Engineer: The target is a MaoC-like domain-containing protein from Alphaproteobacteria.

Target sequence: MQQAIEQLFLEDFSTAQTFPGPSRNISKADVLSFAALTGDKHPLHYNDDYAKSTRFGRPIVHGLHLMALTALGATQLSRQLTASMIALLEQQASFKKPVFEDDTVRSQFEIERIEHRPGRVWGKLRIKVRLLNQRDEIVLAGQHVYAIRYRAGAKVQGNA

Starting binder: DIEDLLDMDLTIEEWLDKLMDEFKANGADPSDEEDAAKINDALDVFMQEGGKAAVKEVKKLIN

The two are predicted to dock like this:
């Protein structure tokens, strides 16, 4: 389907704007797929006897799997950043609570800071990110930093 | 010399800045639509094809 999706540039953002992210149920199969993809086969993530002896009591989802679930590309906002997104520059995450098989997590994004760079074609967009579980508890808190174009001289995706 | 960038251990951000700086050093005005378009083309080449391709593209665009 050929609809022009309105493109957003650095000038279009304001601090404190919020954007929703997807909600994802994390199945056993998802955890096993992440382990296979990354090679991270630590028994904490799948071995019941091993995990039983830990403070978690059950296997937990990989922390890096949770970081991957903060991907901006999985959001509706990302469709409006096709023309302006240059790169993910940095990310940081703090893990607040364990996440278990069959938990559901959702991402939330908030524009924390816009670092305008006069005399340049791009600036930085700092986005505060959170994952919340089905009990509305924060399980991950972090930040993404993106290089985003200004409108002048940028190619417009879709109709350009 | 812009080719010196290829011998440096640069982050993505540093690459984007230094490619842009090269355009400005050669008289480009990033507030000018045509100049901004050239700069953005080179940044896209960097992100898609890497530093060697980007250096080659910058040299073409500033001549």
């Amino acid at each position: 389907m050929q609809q022009a999706i309105e493109q957003l540039f650095l000038e279009d953002f304001s601090t404190a704007q919020t954007f929703p992210g997807p909600s994802r149920n994390i199945s056993k199969a998802d955890v096993l797929s992440f382990a296979a993809l990354t090679g991270d086969k630590h028994p904490l993530h799948y071995n019941d006897d091993y995990a039983k002896s830990t403070r978690f009591g059950r296997p937990i989802v990989h922390g890096l799997h949770l970081m991957a679930l903060t991907a901006l590309g999985a959001t509706q906002l990302s469709r409006q950043l096709t023309a302006s997104m240059i790169a993910l520059l940095e990310q940081q995450a703090s893990f607040k609570k364990p996440v278990f098989e069959d938990d559901t997590v959702r991402s939330q994004f908030e524009i924390e800071r816009i670092e305008h760079r006069p005399g340049r074609v791009w600036g930085k967009l700092r986005i505060k990110v959170r994952l919340l579980n089905q009990r509305d508890e924060i399980v991950l808190a972090g930040q993404h930093v993106y290089a985003i174009r200004y409108r002048a001289g940028a190619k417009v995706q879709g109709n350009a | 010399d812009i080719e010196d960038l290829l011998d440096m251990d640069l982050t993505i951000e540093e690459w984007l800045d230094k490619l842009m700086d090269e355009f400005k050093a050669n008289g480009a005005d990033p507030s000018d639509e045509e100049d901004a378009a050239k700069i953005n083309d080179a940044l896209d080449v960097f992100m898609q094809e890497g530093g060697k391709a980007a250096v080659k593209e910058v040299k073409k665009l500033i001549n």

Analyst: All structures and binding outcomes here are computer predictions from a model's assessment of the interface, not measurements.

Engineer: What does D17->A do in the binder's second helix?

Analyst: It is predicted to impair binding. D17 forms salt bridges with the target's R117 and R120 and rests against its W122. The mutant cannot be placed reliably, but alanine has no charge to offer those arginines, which likely explains the loss.

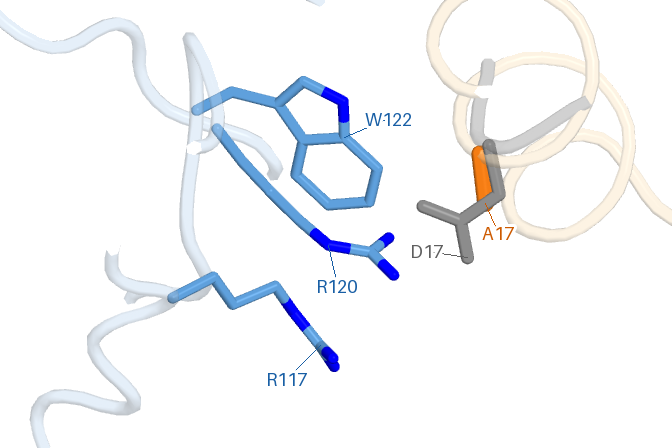
D17->A beside target R117, R120 and W122, with the old side chain gray, the new one orange and target residues blue. Each close-up shows one of several predicted models, with close polar atoms joined by dashes; the text follows the consensus of the predictions, so the two can differ.

Engineer: And E13->A, a turn earlier in that helix?

Analyst: The modelled interaction gets weaker. Binder E13 lies against target L89 and forms a salt bridge with K124, though it also sits near the like-charged E90. The mutant's pose is uncertain; losing that bridge and packing probably costs more than relief from E90 returns.

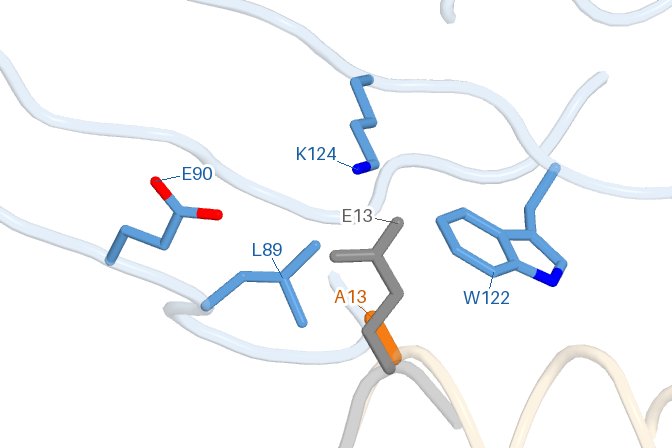
E13->A with target L89, E90, W122 and K124.

Engineer: What about E33->D in the binder's third helix?

Analyst: Predicted binding is essentially unchanged. E33 touches target A152 and G153 and hydrogen-bonds to the G153 backbone. The shorter aspartate only grazes them, so those contacts seem dispensable. The starting design remains the running best.

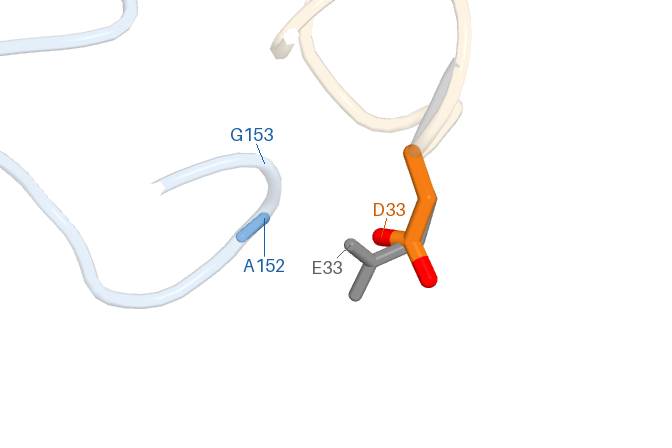
E33->D with target A152 and G153.

Engineer: How does the binder fare with E13->Y?

Analyst: That is a predicted loss, with no dependable pose. Tyrosine could in principle cover target L89, but it cannot replace glutamate's salt bridge to K124.

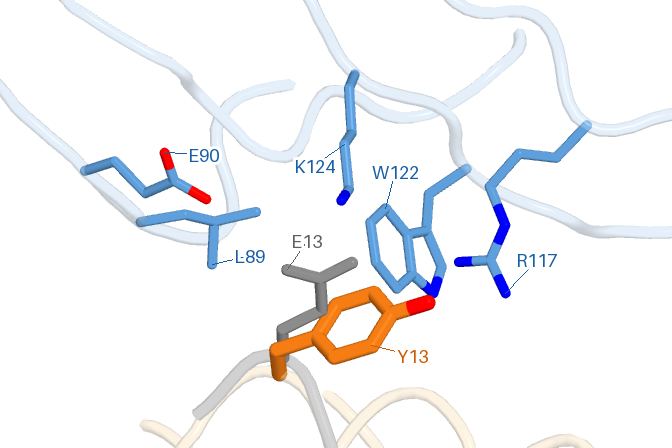
E13->Y with target L89, E90, R117, W122 and K124.

Engineer: Suppose E13->Y comes with L43->E in the binder's third helix.

Analyst: The modelled interaction gets much weaker, and the placement is unresolved. L43 lightly brushes target I86, V121 and W122. Since E13->Y alone costs less, L43->E appears to add harm, perhaps by putting a negative charge beside that nonpolar patch.

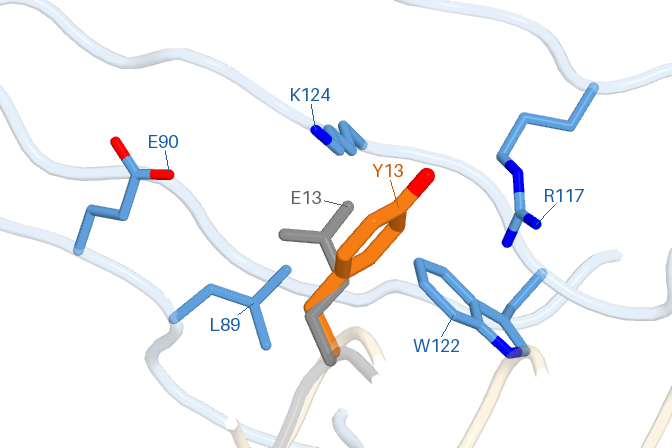
The double mutant's E13->Y with target L89, E90, R117, W122 and K124.

Engineer: What happens with a larger ring, E13->W?

Analyst: It is predicted to impair binding. No trustworthy pose shows where the tryptophan goes, but extra surface apparently does not make up for the lost charge pairing with target K124.

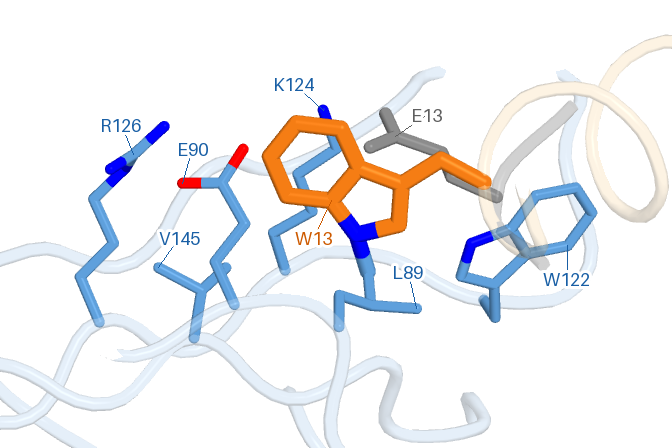
E13->W with target L89, E90, W122, K124, R126 and V145.

Engineer: And D21->E in the binder's second helix?

Analyst: The modelled interaction holds about steady. Both acids form a salt bridge with target R120, so either length seems to serve. Binder D17 loses its packing against target W122, at no evident cost. The mutation is not kept.

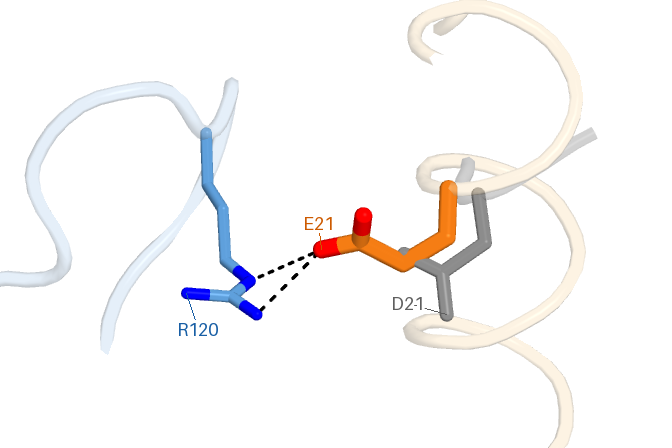
D21->E with target R120.

Engineer: What does A37->Y do in the binder's third helix?

Analyst: There is no clear predicted gain or loss. Alanine touches target G153, and tyrosine reaches A154 as well. Meanwhile binder E33 loses its hydrogen bond to the G153 backbone, and D17 its packing on target W122. These changes may offset each other, or simply matter little.

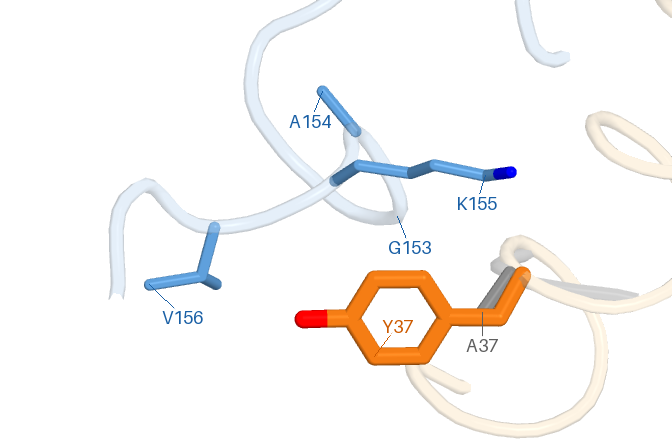
A37->Y with target G153, A154, K155 and V156.

Engineer: How about E13->L?

Analyst: The modelled interaction weakens, and the binder's position becomes uncertain. Leucine might seem a natural neighbour for target L89, but like alanine and the aromatics, it leaves K124 without its acidic partner.

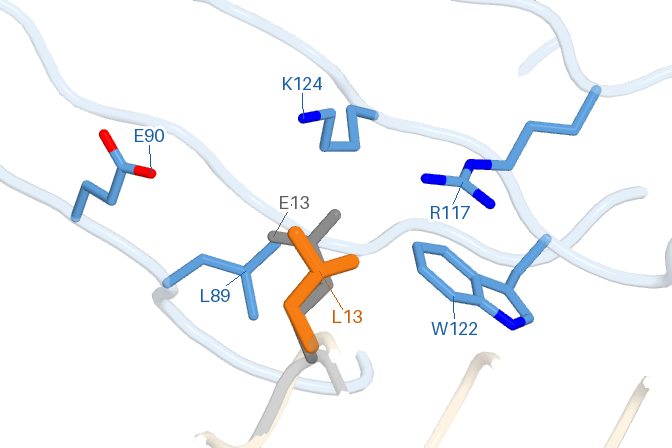
E13->L with target L89, E90, R117, W122 and K124.

Engineer: And A36->M, in the binder's third helix?

Analyst: A predicted loss. A36 only skims target V121, A152 and G153. Methionine may be too long for that space, but without a reliable pose the contacts cannot settle the cause.

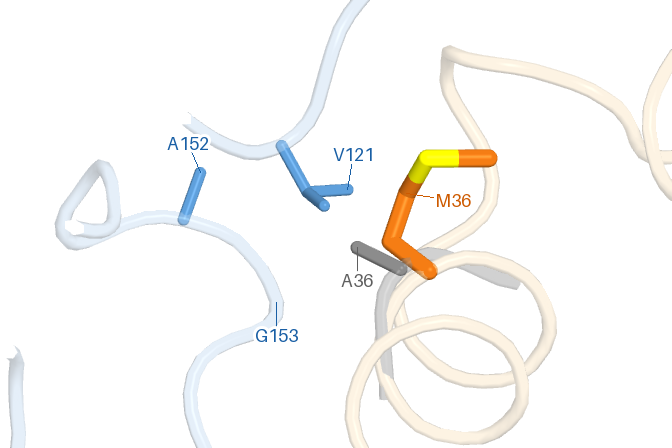
A36->M with target V121, A152 and G153.

Engineer: What about L16->K in the binder's second helix?

Analyst: It is predicted to impair binding severely. L16 nestles against target I86 and W122, both nonpolar strand residues. The mutant has no convincing pose; lysine presumably spoils that hydrophobic contact and adds positive charge to a binder facing an already basic surface.

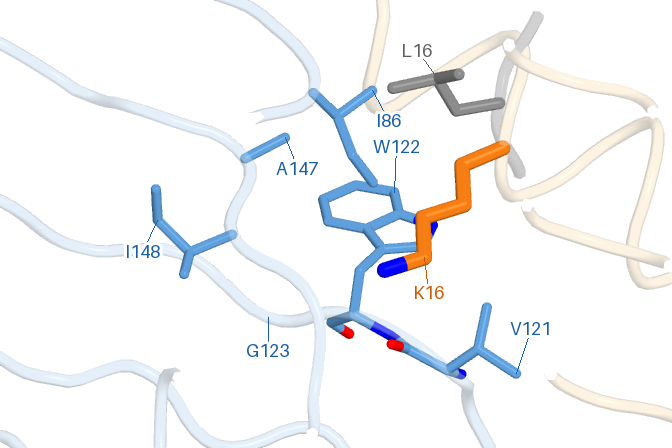
L16->K, laid onto the earlier design's pose, with target I86, V121, W122, G123, A147 and I148.

Engineer: And M20->E, one turn along?

Analyst: The modelled interaction gets stronger. Methionine packs against target R120 and V121. Glutamate keeps that packing and adds a salt bridge to R120 and a hydrogen bond to the V121 backbone, which plausibly explains the gain.

Elsewhere, binder D17 gains a backbone hydrogen bond with target R120, and binder N40 settles against target R149. On the other side, D17 leaves W122, E33 loses its bond to G153, and binder K24 comes near the like-charged R120. This mutant becomes the running best.

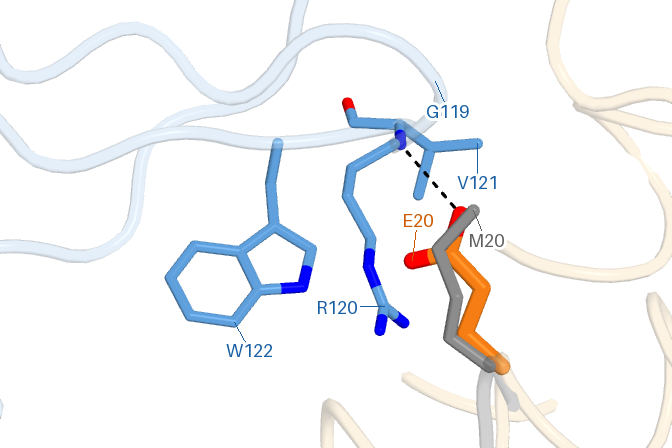
M20->E with target G119, R120, V121 and W122.

Engineer: On that design, what do L16->G and L43->F do together?

Analyst: They bring a large predicted loss, with no settled pose. Glycine removes the side chain that covers target I86 and W122 and tends to destabilize helices. Phenylalanine adds bulk beside the same patch. Either mutation, or both, could be responsible.

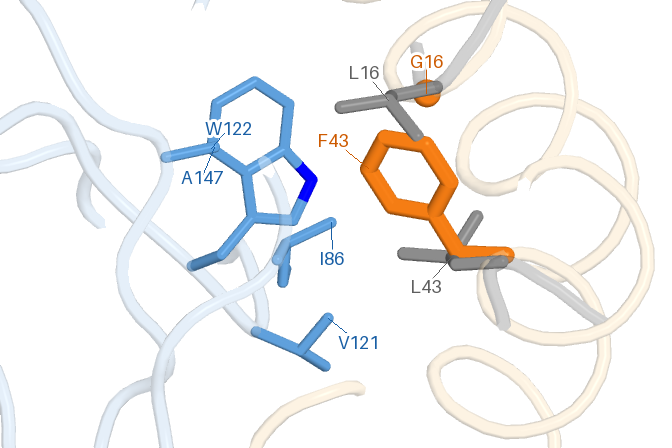
L16->G and L43->F with target I86, V121, W122 and A147.

Engineer: What does A37->K do?

Analyst: It is predicted to improve binding. In the running best, binder A37 has no lasting contact with the target, and lysine only just reaches target A152, so the contacts do not explain the gain. K37 is carried forward alongside E20.

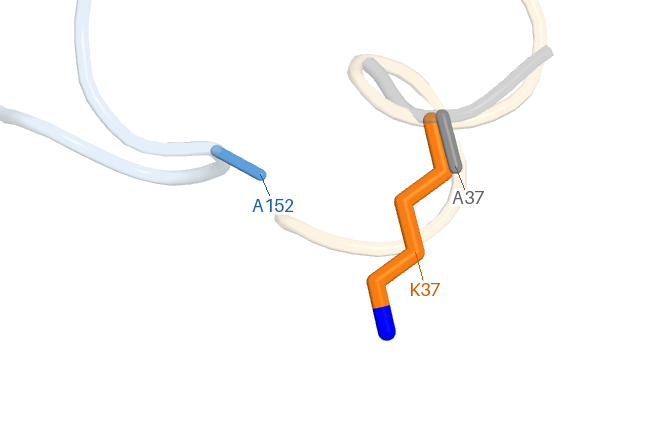
A37->K with target A152.

Engineer: How do E20->L and L43->Q fare as a pair?

Analyst: The modelled interaction gets far weaker, and the mutant cannot be positioned with confidence. Leucine can make neither E20's salt bridge to target R120 nor its hydrogen bond to V121. Glutamine alters the light contact with target I86, V121 and W122. Their shares of the loss cannot be separated.

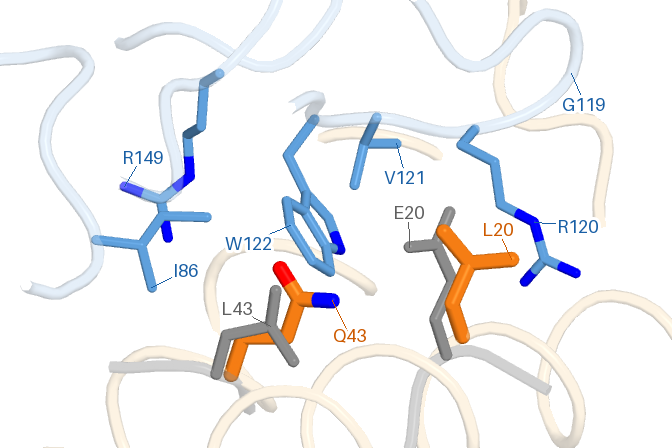
E20->L and L43->Q with target I86, G119, R120, V121, W122 and R149.

Engineer: And the reversion E20->M by itself?

Analyst: A large predicted loss. Methionine still lies against target R120 and V121, but the salt bridge and hydrogen bond disappear. Binder D17 returns to target W122 and gives up its backbone bond with R120, while binder E33 leaves target A152. Binder K24 no longer sits close to R120, but that does not rescue the mutant. This supports the view that position 20 needs glutamate's polar contacts as well as packing.

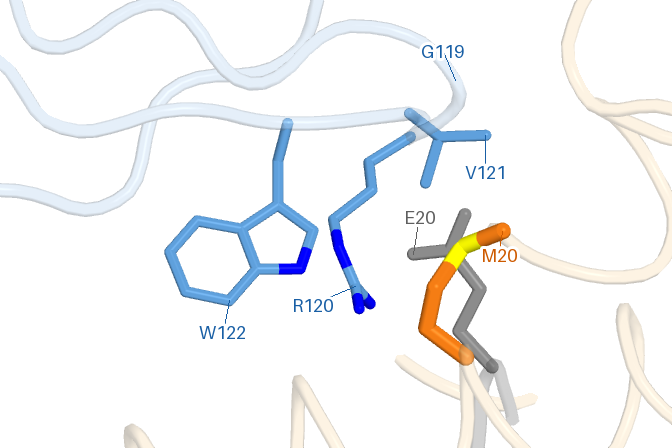
E20->M with target G119, R120, V121 and W122.

Engineer: What about L16->F with K24->P, both in the binder's second helix?

Analyst: Together they are predicted to impair binding heavily. Phenylalanine still contacts target I86 and W122, but proline loses K24's hydrogen bond to the target's G119 backbone. Binder E20 gains a hydrogen bond to W122 while losing its R120 salt bridge and V121 packing, and D17 loses its backbone bond with R120. Proline may distort the helix, or the larger ring may shift it; the pair does not tell us which.

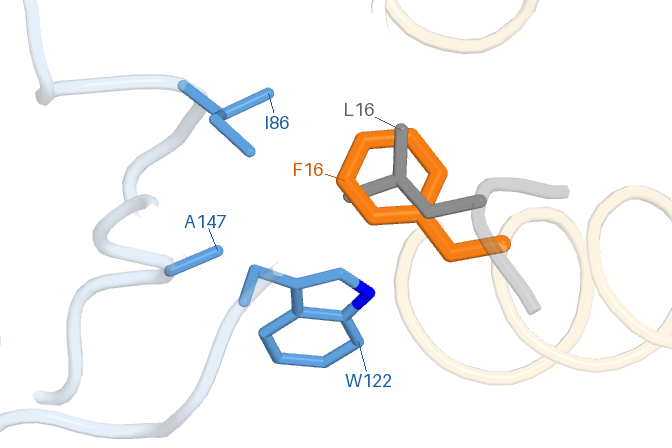
The double mutant's L16->F with target I86, W122 and A147.

Engineer: And S31->E, in the loop before the binder's third helix, with L43->H?

Analyst: That pair is a predicted gain and becomes the running best. S31 only grazes target G153, A154 and K155, whereas glutamate packs against K155. The opposite charges may help, though no salt bridge appears. Histidine keeps leucine's faint contact with target I86, V121 and W122 and also brushes R149.

Binder E13, D17 and K37 gain packing against target W122, R120 and A152, respectively, while binder N40 loses contact with V121. Neither mutation can be credited alone.

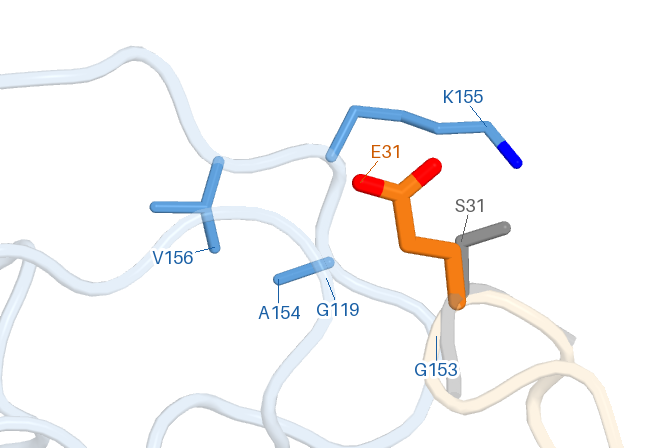
The double mutant's S31->E with target G119, G153, A154, K155 and V156.

Engineer: What does reversing the charge with E13->R do?

Analyst: The modelled interaction weakens sharply. Arginine preserves the packing against target L89 and W122, but the salt bridge with K124 becomes a meeting of like charges. Binder D17 also loses its salt bridge, backbone bond and packing with target R120. A new hydrogen bond from binder N40 to the target's G153 backbone and a salt bridge from D44 to K155 do not compensate. As with the other replacements at 13, the missing negative charge is the likely cause.

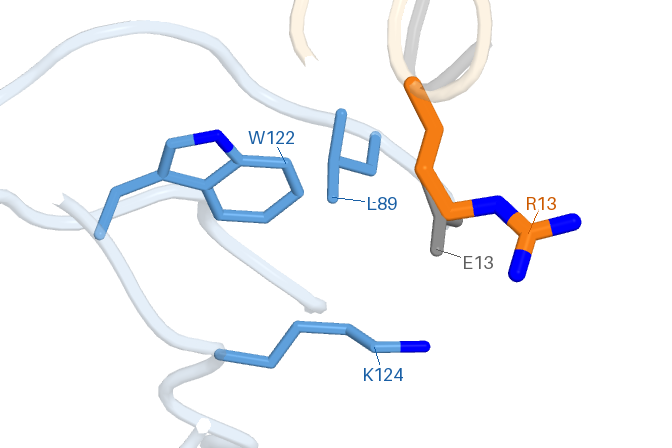
E13->R with target L89, W122 and K124.

Engineer: Which design comes out best overall?

Analyst: The one carrying M20->E, S31->E, A37->K and L43->H. Its modelled interaction is much stronger than the starting design's, and its interface is confidently predicted.

Final binder: DIEDLLDMDLTIEEWLDKLEDEFKANGADPEDEEDAKKINDAHDVFMQEGGKAAVKEVKKLIN

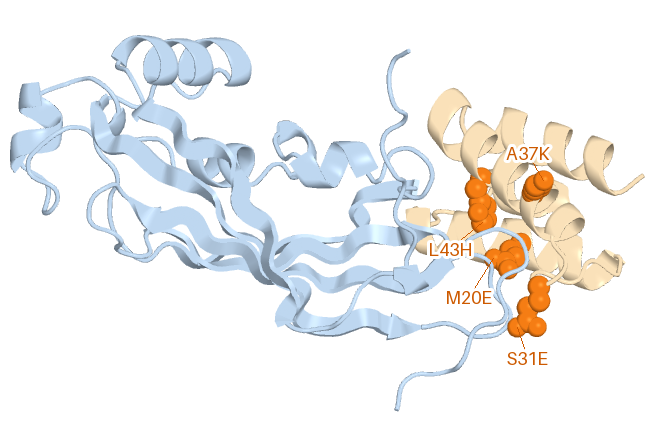
The final complex, with the target pale blue, the binder pale orange and side chains that differ from the start as orange spheres.

Engineer: So what does this target want from a binder?

Analyst: The predictions favor acids facing its basic residues, beside a nonpolar contact patch. The binder's second helix carries much of this. E13 pairs with target K124, D17 with R117 and R120, and E20 with R120 and the V121 backbone. At binder position 21, either acid reaches R120. Binder L16 covers target I86 and W122, and leucine is the best-supported choice there.

Binder I12, I39 and M47 add nonpolar packing against target L89, V121 and I86, respectively, while N40 and D44 engage target R149, though none of these is tested by mutation. The predictions also favor K37, for unclear reasons, and E31 with H43 as a pair. Positions 33 and 37 show some tolerance for different side chains.

The modelled results argue against removing the acids at binder positions 13, 17 or 20, and especially against arginine at 13 or lysine at 16. Methionine at 36 and probably glutamate at 43 are also unfavorable. Glycine at 16 and proline at 24 are suspect, but appear only in double mutants.